User: The target is a PRC-barrel domain-containing protein from Archaea.

Target sequence: MDKEQVRMAIFGREILGNVVVDRTGAVMGSLIDLSFDLNTGLISELLVEVEAGLDPSALPFEHAGRSVKIPGTAVARIAENIHLNV

Starting nanobody, numbered sequentially along the chain: QVQLVESGGGLVQAGGSLRLSCAASRRLSDFAGMAWFRQAPGKEREFVAKIFIVNDKTTYGDSVKGRFTISRDKGKNTVYLQMDSLKPEDTAVYYCAARLSLAGTGSPESFDYWGQGTQVTVSS

Computed backbone of the complex, before any changes:
Amino acid sequence: MDKEQVRMAIFGREILGNVVVDRTGAVMGSLIDLSFDLNTGLISELLVEVEAGLDPSALPFEHAGRSVKIPGTAVARIAENIHLNV
Amino acid sequence: QVQLVESGGGLVQAGGSLRLSCAASRRLSDFAGMAWFRQAPGKEREFVAKIFIVNDKTTYGDSVKGRFTISRDKGKNTVYLQMDSLKPEDTAVYYCAARLSLAGTGSPESFDYWGQGTQVTVSS
């Protein structure tokens, strides 16, 4: 096993396709894309393809088709999965 | 180890108002959402209203939209249902429910914890 490296930053393409889970560890879907605030450069939203079996319209987030836009402020941490604070 | 306790039910004349309370034994921020359901004798349990804790987004069953309001106090472990313009068909046992996860539907099986219910009776 490789020694775990402490990382302070990651490139966006390294996390595309990664699983997004809520506070309980339940799978919400997979990351499709990130959006950025053009004034600050901060992540504005995560574009997430919702897990099969979940109804995007039943979630509290704006949706289009099978995708939802999750505010960047809802991210608690990024590790193997993207963990939401919700 | 979560308890939900409803209160505020009772007898009221048609056109009247009631406010139900649901006290949770845990912080509301531990849940993804809270909801009210109701069940009249011989009927299936019916969705009334829900609130998502992350952004206070609310949704309502069609039969109560415009008359009922779900809310909560930030900093309290309490969810409310303000019921206005009550009708005899609103007569039911009202249940508070909480869900841990956003994963699932708005149907009863998506909710992990349930209160014992409080009776609301609307006389004509």

All structures here are computed, and each outcome comes from comparing predicted interfaces, with nothing measured.

What does F52V/L100F/G104F do to the nanobody?

Reply: This mutant is predicted to bind far worse than the start, which remains the working design. Originally, F52 in CDR2 rests against target L59 and P60, while L100 and G104 in CDR3 graze target T24 and L54, respectively. The mutant cannot be placed reliably, so its contacts are unknown. Losing the ring at 52 or adding bulk to CDR3 could be responsible.

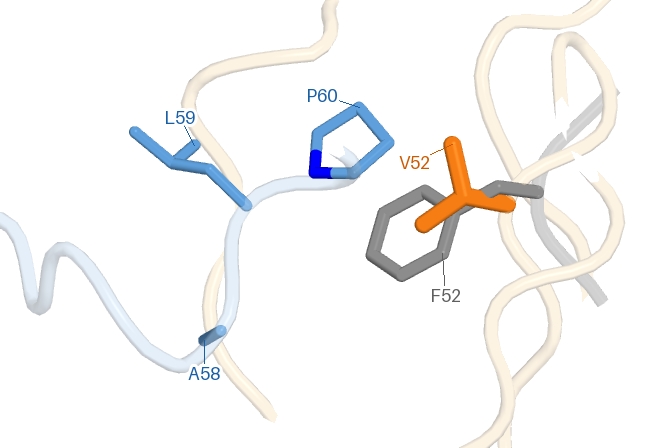
F52V beside target A58, L59 and P60, with the old side chain gray, the new one orange and target residues blue. Each close-up shows one of several predicted models, with close polar atoms joined by dashes; the discussion ignores those that don't recur across predictions.

User: What about the single replacement L102Y?

Reply: It scores below the working design. Binder L102 makes a backbone hydrogen bond to target D22 and nestles among target M28, P60, F61 and V86. With tyrosine, the binding position is uncertain. A larger, rigid ring with a polar tip probably fits this hydrophobic patch less well.

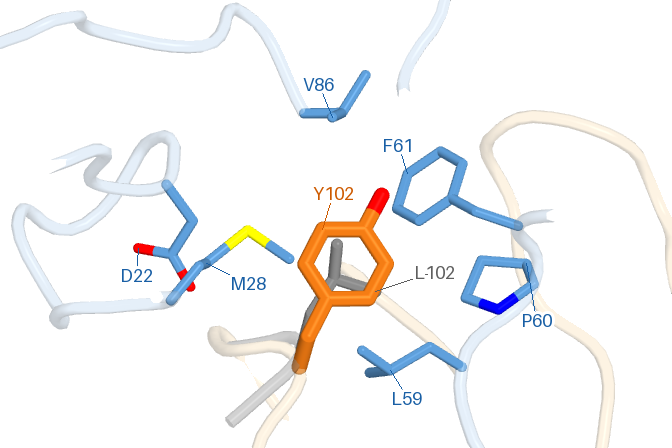
L102Y with target D22, M28, P60, F61 and V86.

User: And L102G?

Reply: Predicted binding is far worse. No dependable pose emerges, but glycine has no side chain to cover the patch that leucine occupies, and it may also loosen the loop.

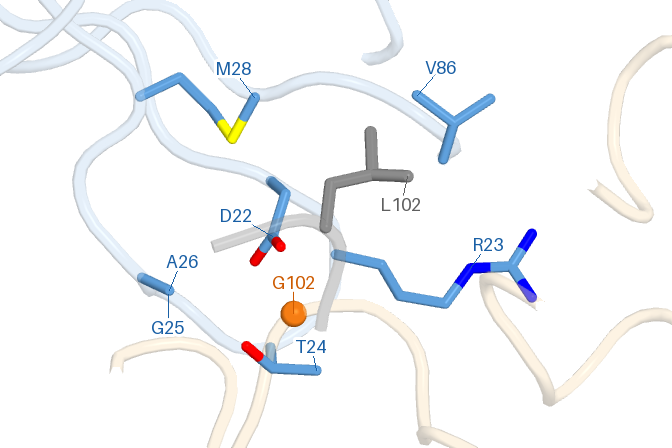
L102G laid onto the earlier design's pose, near target D22, M28 and V86.

User: How does S29D/A103V fare?

Reply: It is predicted to bind better and becomes the working design. In CDR1, D29 keeps the backbone hydrogen bond that serine makes to target R23. Binder A103 meets only target L54, whereas valine also reaches target A26. That extra nonpolar contact is a plausible source of the gain, though neither replacement is tested alone.

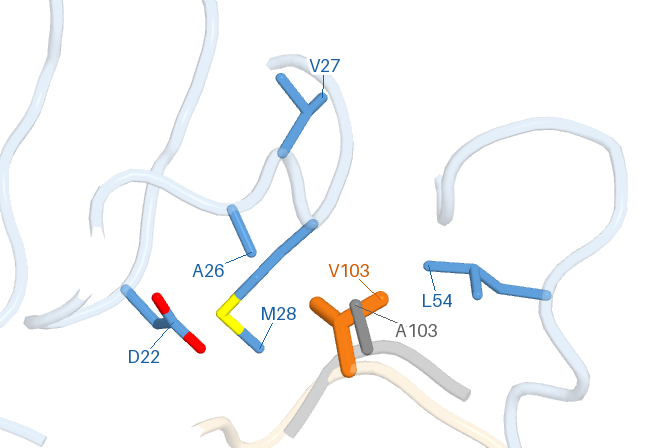
A103V among target A26, V27, M28 and L54.

User: What happens with V103H?

Reply: The mutant scores far below the working design. Valine lies against target A26 and L54, while histidine leaves the complex poorly defined. This spot seems to accept small nonpolar groups, and histidine may be too large or too polar.

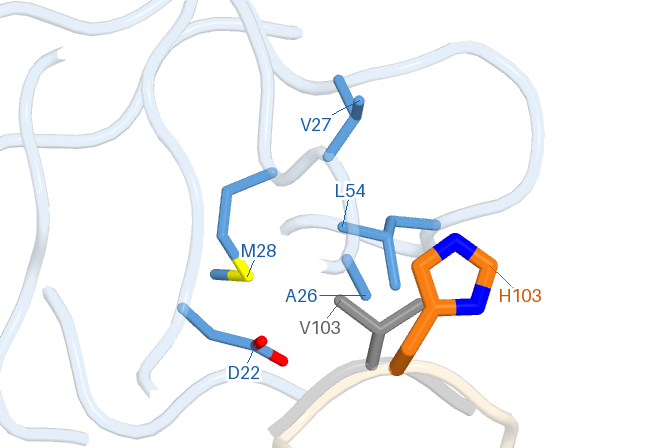
V103H with target D22, A26, M28 and L54.

User: And F31K/V54I/S101G?

Reply: This combination is predicted to bind worse. Binder position 31 only skims target R23 with either residue. I54 keeps valine's contact with target P60 but loses target V86. Binder S101 hydrogen-bonds to target D22 and leans on target T24, whereas glycine makes only glancing contacts. Elsewhere, binder V103 gains packing and a backbone hydrogen bond with target D22, while binder D29 loses its bond to target R23. The missing serine hydroxyl is one suspect among several.

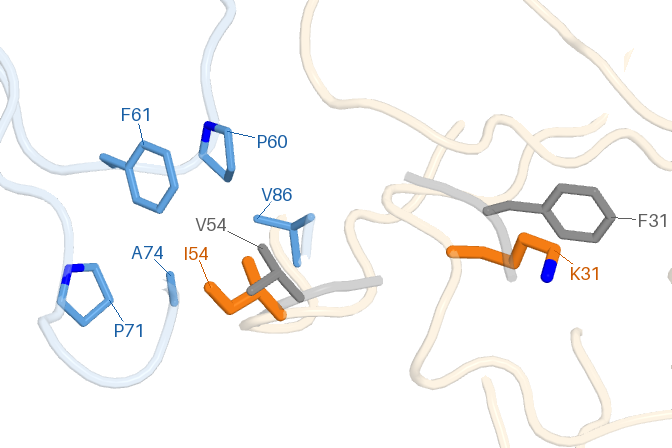
V54I and F31K, with target P60, F61 and V86.

User: What does L102S do?

Reply: It falls far below the working design. Its placement is unreliable, but small, polar serine is unlikely to replace leucine's contacts with target M28, P60, F61 and V86. Together with tyrosine and glycine, it suggests that this site needs both hydrophobicity and a suitable shape.

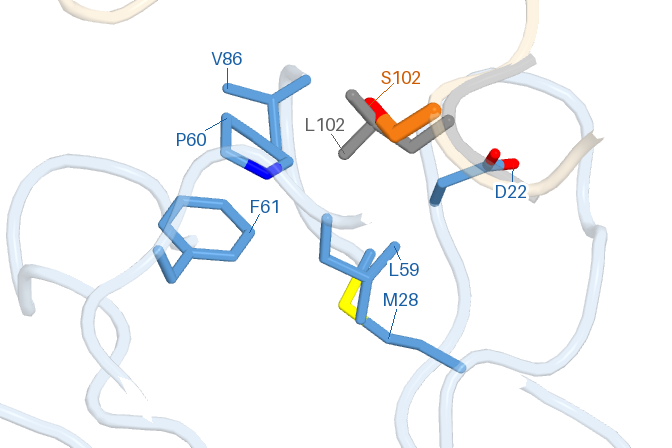
L102S near target M28, P60, F61 and V86.

User: How about L100G/S101A?

Reply: The pair is predicted to bind far worse. In the working design, L100 brushes target T24, and S101 contacts that threonine and bonds to target D22. The mutant has no trustworthy pose. Alanine cannot make a side-chain hydrogen bond and glycine may make CDR3 too flexible, so either could contribute.

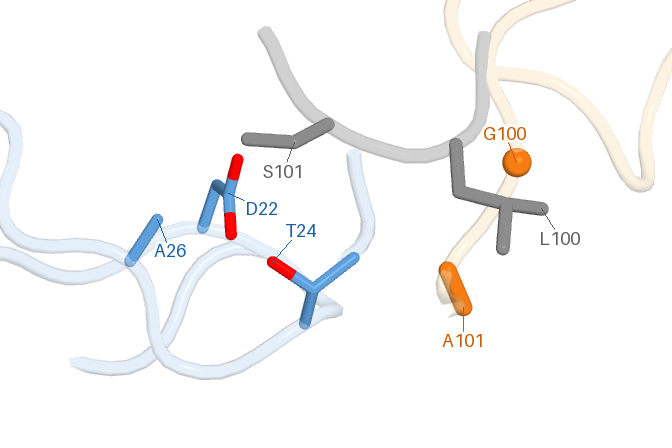
S101A and L100G laid onto the earlier design's pose, with target D22, T24 and A26.

User: What comes of F52W/V54I/S110T?

Reply: It scores above the working design, and all three replacements carry forward. Binder W52 covers target L59 and P60 as phenylalanine does, but with a broader ring system. I54 here keeps target P60 and V86 and adds target F61. Binder position 110 makes no lasting contact either way, so the CDR2 replacements are the likelier contributors.

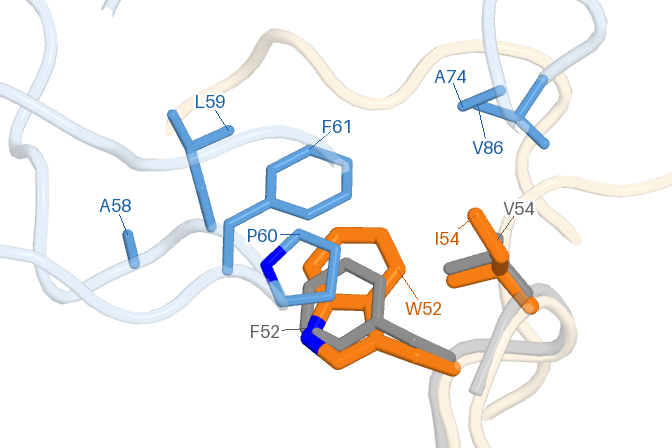
V54I and F52W beside target L59, P60, F61 and V86.

User: And W52F/G106N/T110S?

Reply: It scores about level with the working design, which stays in place. Either ring at binder position 52 meets target L59 and P60, and positions 106 and 110 have no consistent target contact before or after. Opposing effects could still be cancelling out.

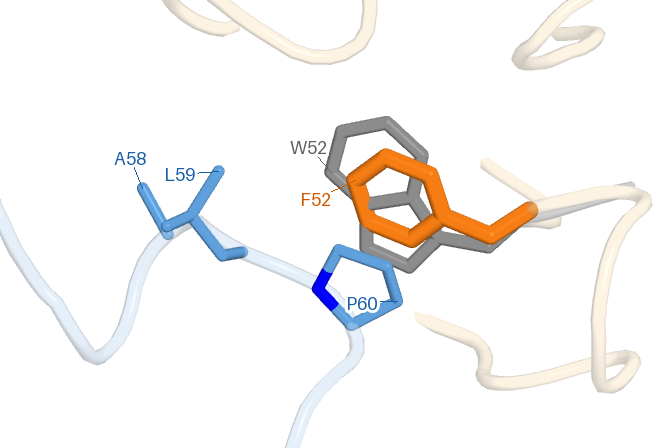
W52F next to target A58, L59 and P60.

User: What about just W52F/T110S?

Reply: That is predicted to bind worse. F52 still meets target L59 and P60, and position 110 remains unengaged. The only difference from the previous mutant is the absence of G106N, suggesting that asparagine helps in a way the contacts do not explain.

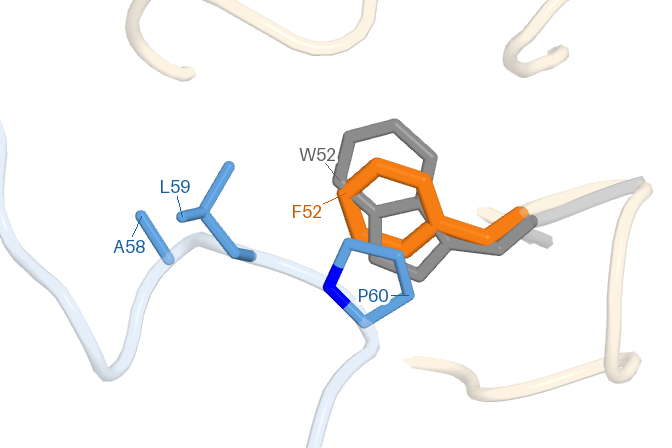
W52F with target A58, L59 and P60.

User: And W52F alone?

Reply: It also scores below the working design. Both rings touch target L59 and P60, but this comparison isolates a benefit from tryptophan. Aromatic faces stack well against proline, and the larger one may cover it more fully.

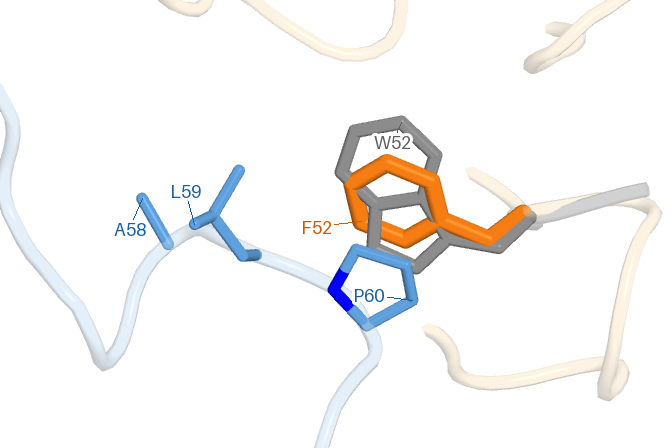
W52F alongside target A58, L59 and P60.

User: What is the effect of L100H?

Reply: Binding is predicted to be far worse. Leucine and histidine both merely graze target T24, so the contacts do not account for the drop. Leucine might help shape the loop that presents binder residues 101 to 103.

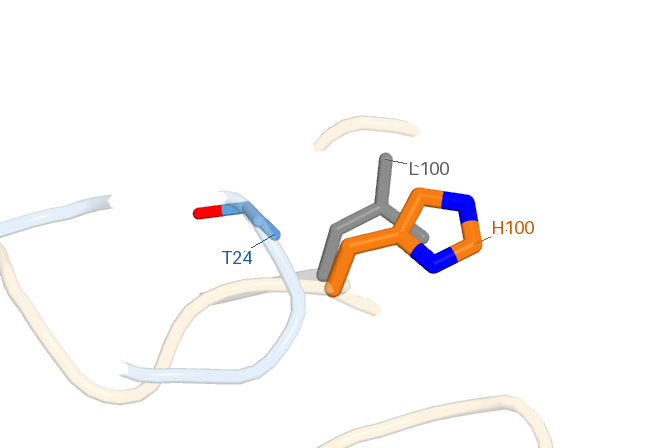
L100H near target T24.

User: How does I54V/G106N compare?

Reply: It is predicted to bind better and takes over as the working design. Valine retains target P60 and V86 while giving up target F61, and N106, like glycine, has no steady partner on the target. The earlier hint about G106N points to an indirect benefit, perhaps through loop shape, but valine may contribute too.

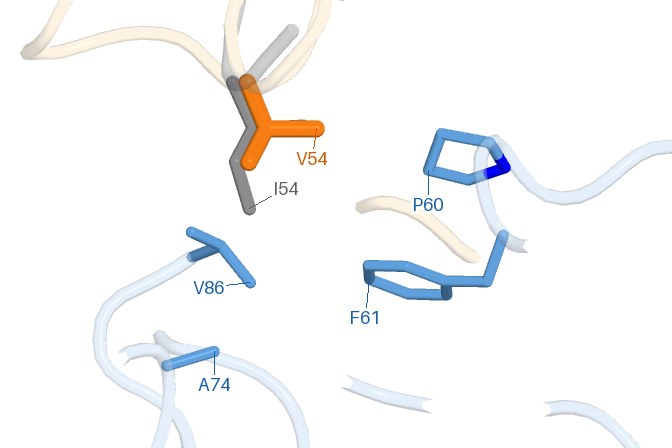
I54V with target P60, F61, A74 and V86.

User: What about F31Y/S101A?

Reply: This mutant scores far below the working design. Tyrosine, like phenylalanine, hardly reaches target R23. A101 sits against target T24 but lacks serine's hydrogen bond to target D22. Losing a donor to that acidic residue is a likely cause, although F31Y cannot be excluded.

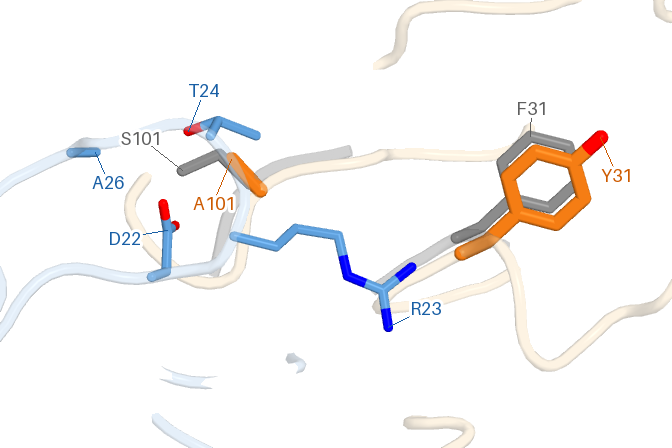
S101A and F31Y beside target D22, R23 and T24.

User: And W52F/K57R/L102Y?

Reply: Far worse binding is predicted. In the working design, W52 and K57 both contact target P60 and hydrogen-bond to the backbone of target A58 and L59, respectively, while L102 fills its hydrophobic patch. The mutant's arrangement is uncertain. W52F and L102Y each score lower on their own in earlier designs, so little can be concluded about arginine.

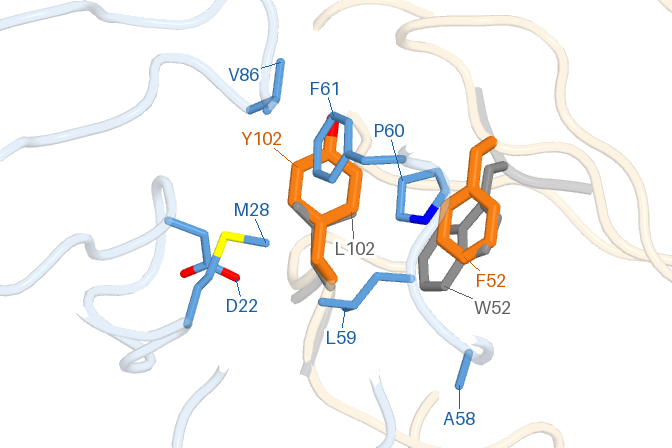
L102Y and W52F with target M28, A58, L59, P60, F61 and V86.

User: What does N55W/S101H give?

Reply: It lands far below the working design. Binder N55 bonds to the backbone of target P60, and binder S101 to target D22. No reliable complex is predicted after the replacements. Bulky rings may crowd sites where small polar groups fit, but their effects cannot be separated.

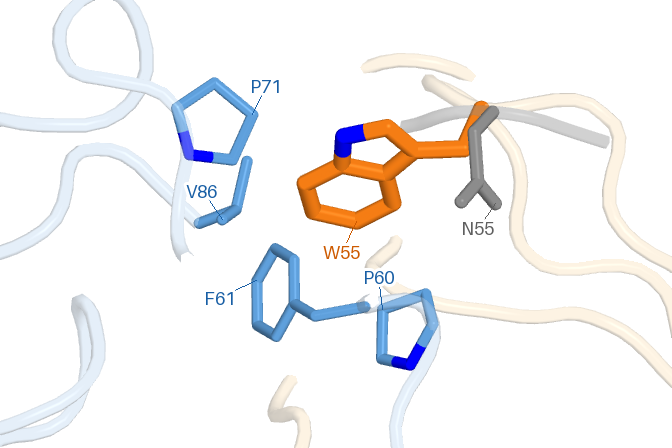
N55W near target P60, F61, P71 and V86.

User: How about E109S?

Reply: Predicted binding is essentially unchanged, and the working design keeps E109. Neither side chain engages the target consistently, so this charge appears to matter little.

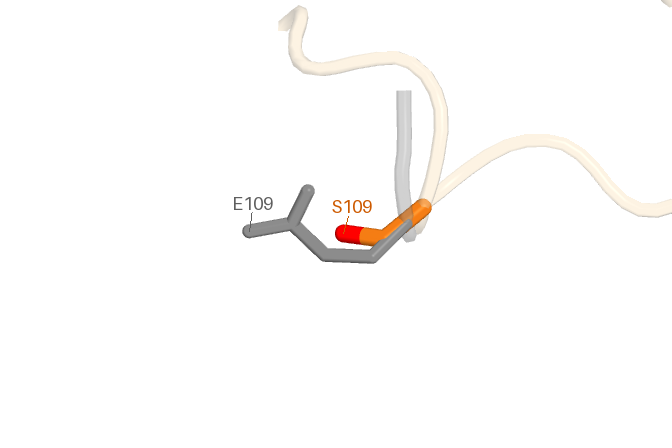
E109S, with no target residue close enough to draw.

User: And N55Q?

Reply: It scores above the working design and is kept. Asparagine's hydrogen bond to the backbone of target P60 gives way to glutamine resting against that proline. Binder V54 also loses contact with target P60, and binder K57 loses its bond to the backbone of target L59. The longer side chain may fit more comfortably, but the contacts alone do not explain the gain.

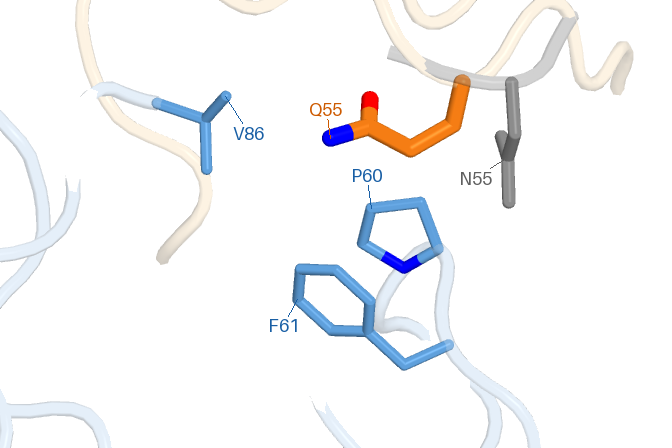
N55Q beside target P60, F61 and V86.

User: Which design is best overall?

Reply: The one carrying S29D/F52W/N55Q/A103V/G106N. It is predicted to bind far better than the start, with a confidently modelled interface.

Final sequence: QVQLVESGGGLVQAGGSLRLSCAASRRLDDFAGMAWFRQAPGKEREFVAKIWIVQDKTTYGDSVKGRFTISRDKGKNTVYLQMDSLKPEDTAVYYCAARLSLVGTNSPETFDYWGQGTQVTVSS

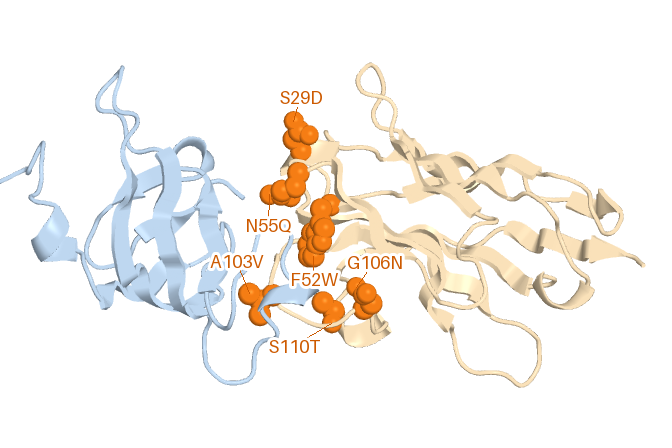
The whole final complex, with the target pale blue, the binder pale orange and side chains that differ from the start as orange spheres.

User: What does this target want from a binder?

Reply: The predictions favor a CDR3 anchored by leucine at 102, set among target M28, P60, F61 and V86 with a backbone hydrogen bond to target D22. Beside it, they favor a small hydrogen-bond donor, serine, at 101 for target D22, and a compact nonpolar residue such as valine at 103 for target A26 and L54. The case for serine, and for valine over alanine, rests on combined replacements.

In CDR2, the favored design surrounds target P60 with W52, Q55 and K57, while V54 meets target V86. Single replacements support the broad aromatic ring at 52 and the longer amide at 55. Binder D29 adds a backbone hydrogen bond to target R23, and binder L100 and N106 seem to help despite little or no direct contact.

The predictions argue against glycine, serine or tyrosine at binder position 102, histidine at 100 or 103, a smaller side chain at 52, and combinations that remove the hydroxyl at 101.